Researcher: A phenylalanine juts from a helix of the target, with a tyrosine one turn along. The protein is N-(5'-phosphoribosyl)anthranilate isomerase from Sulfolobaceae, and the binder is a 76-residue minibinder.

Target: MVKVKFCGIASLEDAILAEKLGADFIGFVTDTASPRFVKKDFIGFVRRYVEIPTVEVIVKGNVSESIDKTKADLIQIHRVLTRRELDEIHMYRKKVILYVPSSDMYQEYFRSVISMGFNVLVDSEIKGSKVNLDLARGWAKEYEIGIGGGISPDNLHDFLSINPKWIDVSSGIEKYKGKKDPSKMLKIIEGVRKWKYTQ

Starting binder: MDDDFEKNARASLVRLAREYGKILKESGMEKLLRSLRKFIKEKLKAEDLVDENGRKLTPEEKDELAREVSEELDRQ

Co-folded model of the target and the binder:
Amino acid sequence: MVKVKFCGIASLEDAILAEKLGADFIGFVTDTASPRFVKKDFIGFVRRYVEIPTVEVIVKGNVSESIDKTKADLIQIHRVLTRRELDEIHMYRKKVILYVPSSDMYQEYFRSVISMGFNVLVDSEIKGSKVNLDLARGWAKEYEIGIGGGISPDNLHDFLSINPKWIDVSSGIEKYKGKKDPSKMLKIIEGVRKWKYTQ
Amino acid sequence: MDDDFEKNARASLVRLAREYGKILKESGMEKLLRSLRKFIKEKLKAEDLVDENGRKLTPEEKDELAREVSEELDRQ
């Protein structure tokens, strides 16, 4: 059964709405370069209002320190890690989501992080570019993965047909950067529910 | 920056009612609208909400906020 993650939550009202509409996870970007940036303490504050799992998304920074400091239930690391970094955080693998670029160049990296037991999100290689759905479909046949990279109500079916463990939706449900569109959020939730019904 | 989360919670609850209420009415989702009202009332009672100066809201001020949010949901 495909799970739904709404990422880039930057307001309390969007977090509450995501839960009430039926999202399974919500994500918060704590990288200051992001137009969706929030402080780590905002995540702790939001958790007083929502019960669904929270995910802190980082790009840069020390991975062990970020895991130790997070106020979220899970941490997503949205960059490719070195082997040293992977070994360093392996004991935390069940609370870690690792980004893997949807590119043939990263097949060995994908196999490595999957075999180490990390949660894996396959996403576009270049910010704003299309995810490689054919590659992701091949990986999803053998392994449980999340998928993201340009998901919107208009293309949702293409991503669901991959049968991923979860979908990760951010900009495709926004009115503008940092503000979610309730109608688009609802369309995603309804589209996933219809998909589950017909399976 | 959203530095004073507690001070902004009131505005967030009002915005939620405004935006969510519109969607629920247009979509005919009365069950979710009732769920939202119940949620907001419960959070207003359980949370030590503060005003712009950091002063905790009185029970009467919380009741007024709950009424404002309920009215906002009904207007949609």

Modeller: Every structure and outcome here is computed, not measured. That pair is the target's F45 and Y49. The binder's F5, E6 and A9 gather around F45, its first helix runs past target L12, E13, I16 and L17, and its second meets K20 and Y49. The best design so far serves as the baseline.

Researcher: Would you expect E47→N to bind less well than the baseline?

Modeller: No, comparable binding is expected. This binder loop residue gives up its salt bridge to target R48 but still rests against Y49, so the charge pair seems dispensable. The baseline stays.

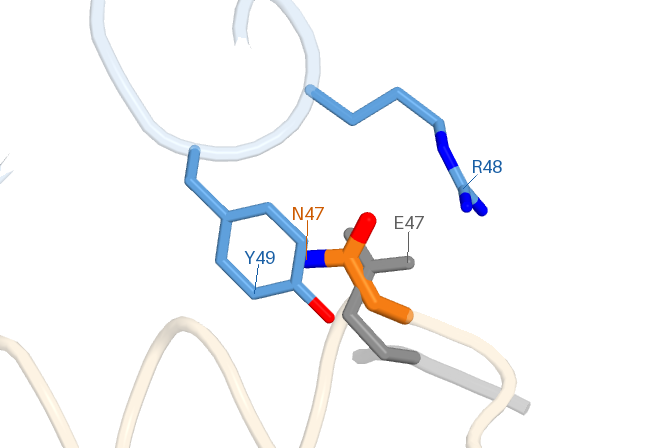
E47→N beside target R48 and Y49, with the old side chain gray, the new one orange and target residues blue. These views use one predicted model apiece and draw its polar contacts as dashes; the description keeps to bonds found in a majority of the models.

Researcher: Does F5→Y + E19→S leave binding intact?

Modeller: No, it impairs predicted binding, and neither swap is kept. Binder F5 lies against target D41, F42 and F45, while binder E19 pairs with target K179. The variant has no reliable pose, so the responsible swap is unclear.

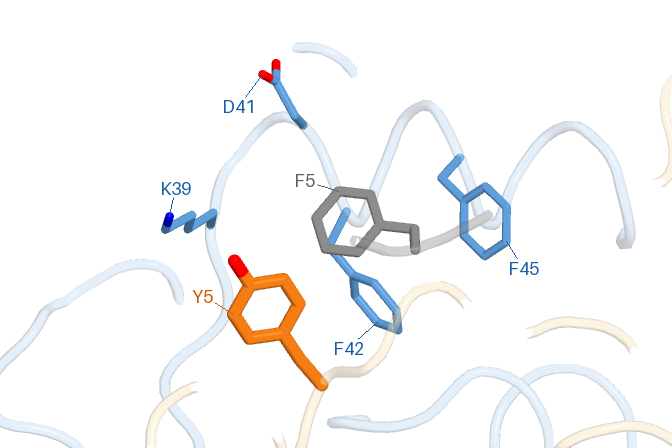
F5→Y, overlaid on the baseline pose, near target K39, D41, F42 and F45.

Researcher: How would R15→M + E19→Q fare?

Modeller: Likely on par with the baseline, which stays. On the first helix, methionine lies against target E13 where arginine made a salt bridge. Glutamine loses the K179 pairing and only grazes target K175. Neither bridge looks essential here.

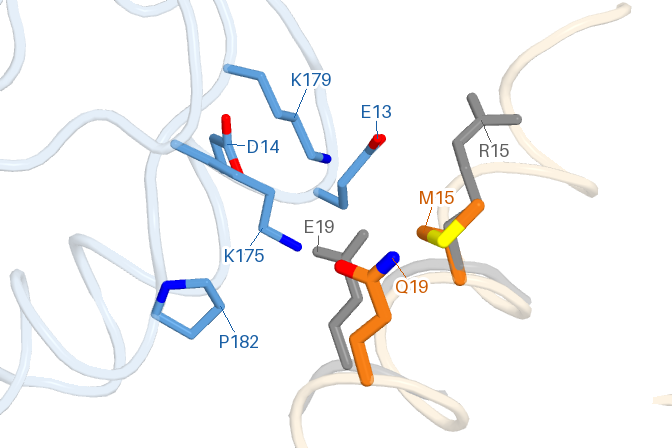
R15→M + E19→Q with target E13, D14, K175, K179 and P182.

Researcher: Would F5→A + S12→T + L16→K + E47→S make binding worse or better?

Modeller: Far worse, by prediction, with no dependable pose, so we drop them. Binder S12 normally hydrogen-bonds to target E13, and binder L16 meets target I16. Removing the F5 ring and putting a charge beside that isoleucine could both hurt, but no swap is isolated.

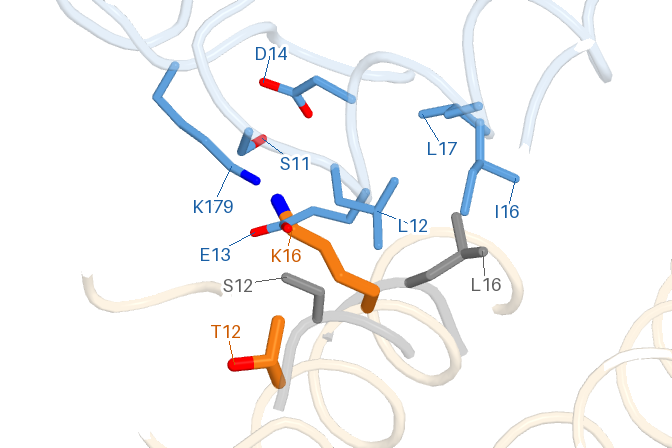
L16→K + S12→T, overlaid on the baseline pose, near target L12, E13, I16 and L17.

Researcher: Tell me whether K43→Y gains or loses affinity.

Modeller: It loses a great deal of predicted affinity and is discarded. On the binder's second helix, K43 lies along target Y49 and hydrogen-bonds to the R48 backbone. The variant's placement is uncertain, but a rigid ring probably cannot copy lysine's flexible reach.

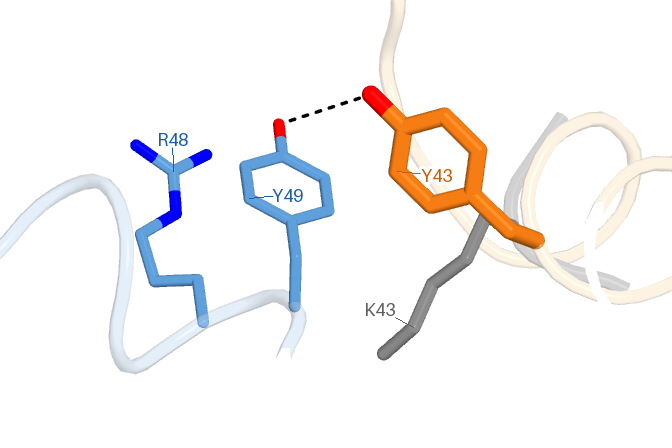
K43→Y beside target R48 and Y49.

Researcher: I'm deciding whether to order E19→K + S35→A. Better or worse?

Modeller: Much worse in the prediction, with no trustworthy pose, so the baseline holds. Lysine would face target K179 with a like charge, and alanine cannot make binder S35's hydrogen bond to target K20. Either might matter.

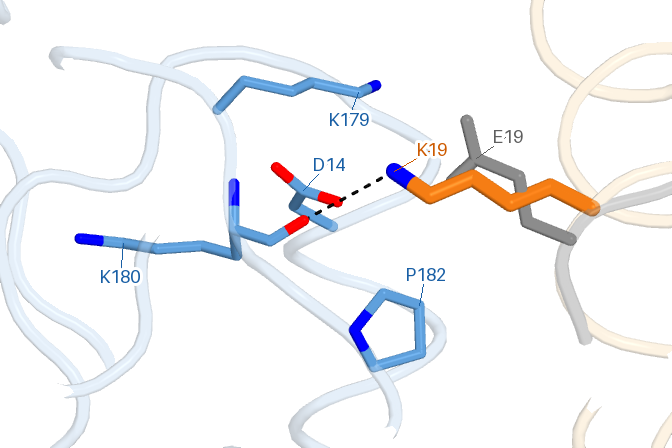
E19→K near target D14, K179, K180 and P182.

Researcher: Would you anticipate weaker binding from F5→Y + V14→R?

Modeller: No, I anticipate better binding, and both swaps enter the baseline. Tyrosine keeps the ring's contacts with target D41, F42 and F45, and its hydroxyl can account for a new hydrogen bond to the D41 backbone. Binder position 14 has no lasting target contact either way. The credit cannot be divided, though this casts suspicion on E19→S for the earlier loss.

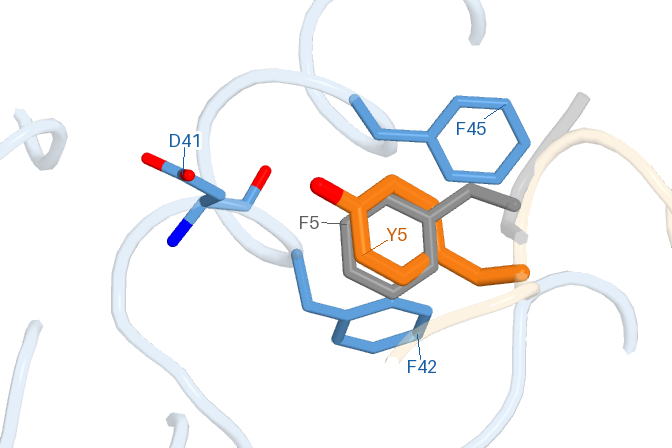
F5→Y against target D41, F42 and F45.

Researcher: Does binding hold up with S27→R?

Modeller: Yes, it is predicted to improve, and we keep the swap. Serine on the first helix only brushes target L186. Arginine lays its long chain on that leucine and forms a salt bridge with E190, which plausibly explains the gain. Binder Y5 meanwhile loses its hydrogen bond.

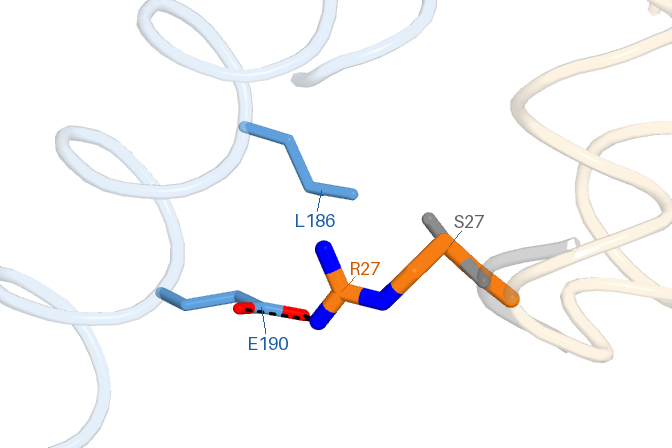
S27→R with target L186 and E190.

Researcher: Were the binder to carry L44→I, how would it do?

Modeller: Likely better, so this becomes the baseline. Neither side chain at this second-helix position steadily touches the target, and binder R15 stops nestling against target E13. The contacts don't explain the gain.

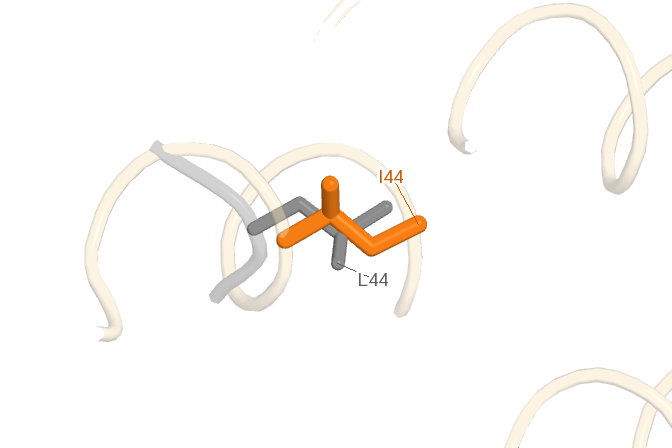
L44→I, with no target residue close enough to draw.

Researcher: Hypothetically, is A9→V + R10→P + M29→D + L32→E worse or better?

Modeller: Better, as modelled, and all are carried forward. Binder A9 touches just target F45, whereas valine also reaches L12 and Y49, apparently filling a hydrophobic corner. Binder E32 turns leucine's simple contact with target K20 into a salt bridge. Position 10 stays off the interface, and position 29 loses a faint touch on target L186. No swap can claim the gain alone.

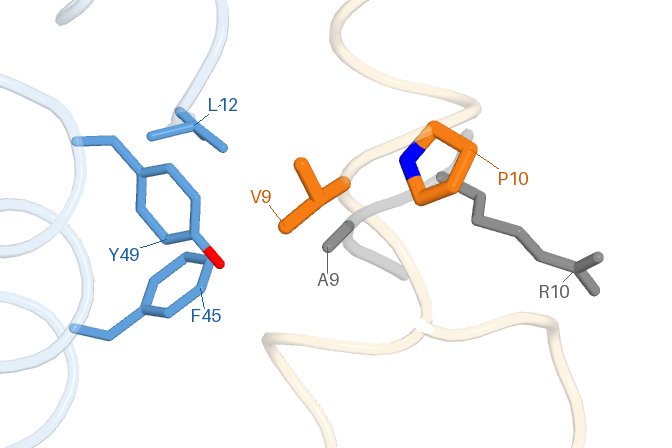
A9→V + R10→P, with target L12, F45 and Y49.

Researcher: Does V9→T + L16→I + E19→R + F39→Y gain or lose affinity?

Modeller: Predicted affinity falls sharply, no convincing pose emerges, and the baseline stays. Threonine brings a hydroxyl to that hydrophobic corner, isoleucine reshapes the contact with target I16 and L17, and arginine faces target K179. Tyrosine adds a hydroxyl where binder F39 meets target I16 and K20. Any could contribute.

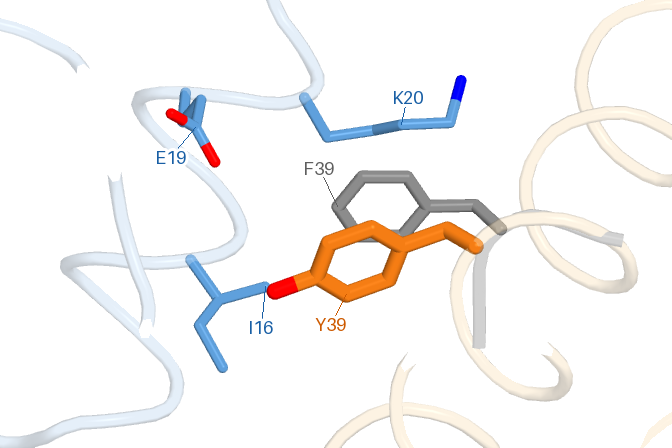
F39→Y, overlaid on the baseline pose, near target I16, E19 and K20.

Researcher: If I order Y5→F + L16→M + E19→I + Y20→F, do I get better or worse binding?

Modeller: Far worse, according to the prediction, so none is kept. Binder F5 and M16 retain their predecessors' partners, and F20 still meets target L17 and L21, adding K20. Isoleucine trades the K179 salt bridge for contact with target P182. Since glutamine is tolerated there, the lost bridge is an incomplete explanation.

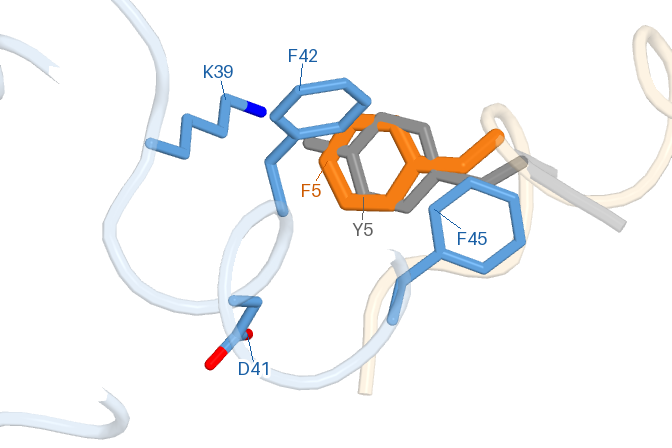
Y5→F with target K39, D41, F42 and F45.

Researcher: Should I expect Y5→F + R27→Q to bind less well?

Modeller: No, expect similar binding, and the baseline is unchanged. Phenylalanine covers the same target patch, so the hydroxyl seems optional. Glutamine only skims target L186 and E190, while binder Y20 gains a hydrogen bond to the target's K20 backbone, perhaps offsetting the lost salt bridge.

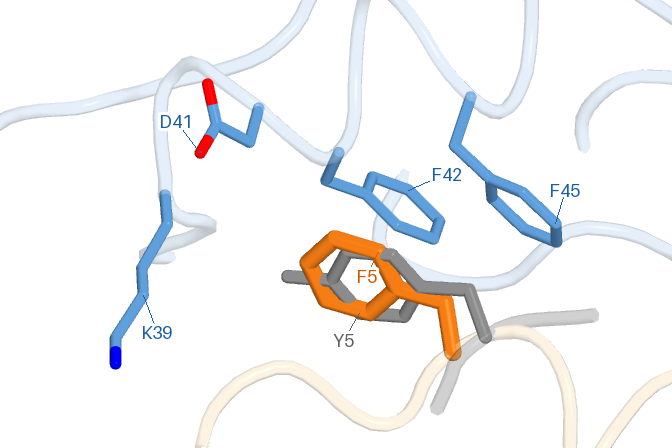
Y5→F near target K39, D41, F42 and F45.

Researcher: Does I23→A + E47→N preserve binding?

Modeller: Yes, and predicted binding improves, so both stay. On the first helix, alanine largely withdraws from target S183, while N47 remains on target Y49. Binder Y20 gains target P182, D4 pairs with target K39, and D48's backbone hydrogen-bonds to Y49, though binder E6 loses F45 and R48. E47→N alone is neutral in the starting design, hinting that the smaller residue 23 lets the binder resettle.

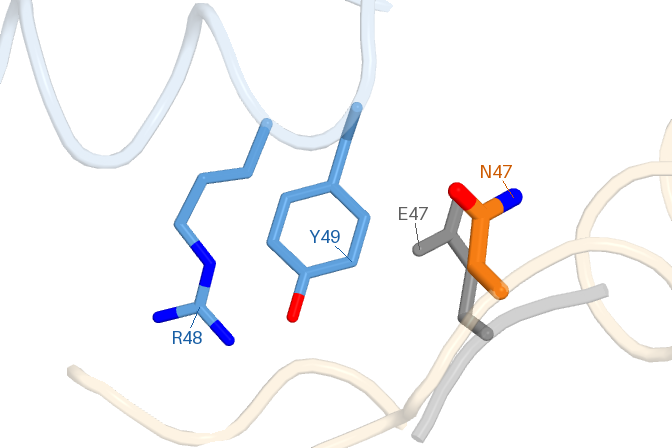
E47→N beside target R48 and Y49.

Researcher: How would a binder with A23→Q + E32→Q compare?

Modeller: Likely far worse, and we leave both out. Binder Q23 meets target P182 and hydrogen-bonds to D181 and the S183 backbone, but Q32 reduces the K20 salt bridge to a hydrogen bond. Binder D4 also loses target K39, and R27 slips off L186. The new contacts apparently fail to compensate.

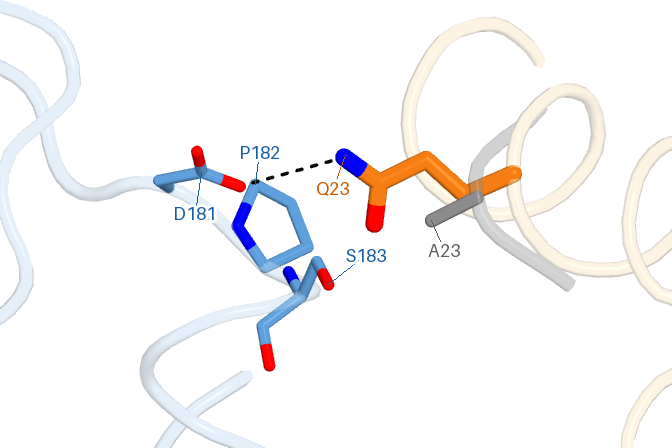
A23→Q with target D181, P182 and S183.

Researcher: Which design is best overall?

Modeller: The baseline that takes up I23→A + E47→N, predicted to bind far better than the start, with a confidently modelled interface.

Final binder: MDDDYEKNVPASLRRLAREYGKALKERGDEKELRSLRKFIKEKIKANDLVDENGRKLTPEEKDELAREVSEELDRQ

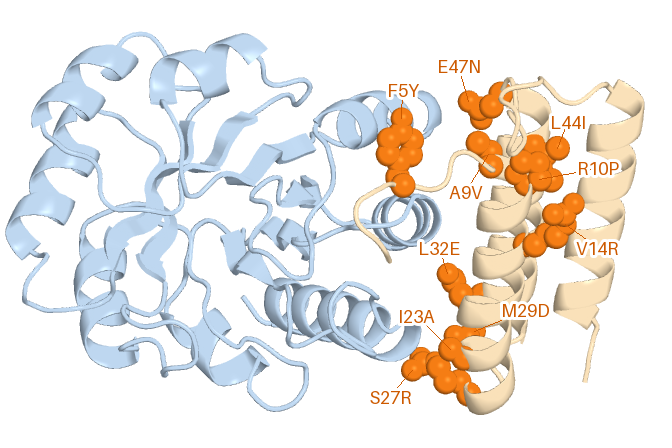
The final complex, with the target pale blue, the binder pale orange and side chains changed from the start as orange spheres.

Researcher: What does this target want from a binder?

Modeller: The predictions favor a hydrophobic core: tyrosine or phenylalanine at binder position 5 against target F42 and F45, valine at 9 between L12, F45 and Y49, and binder L16, Y20 and F39 over target I16, L17 and L21. Around it, they favor binder S12 by target E13, E32 and S35 by K20, and a flexible lysine at 43 by Y49. Arginine at 27 suits target E190, though glutamine may suffice. Alanine at 23 and isoleucine at 44 also feature, for less certain reasons.

They argue against tyrosine at 43. More tentatively, because these swaps come in groups, avoid positive charge at 19 facing target K179, bulk at 23, and polar replacements at 9 or 16.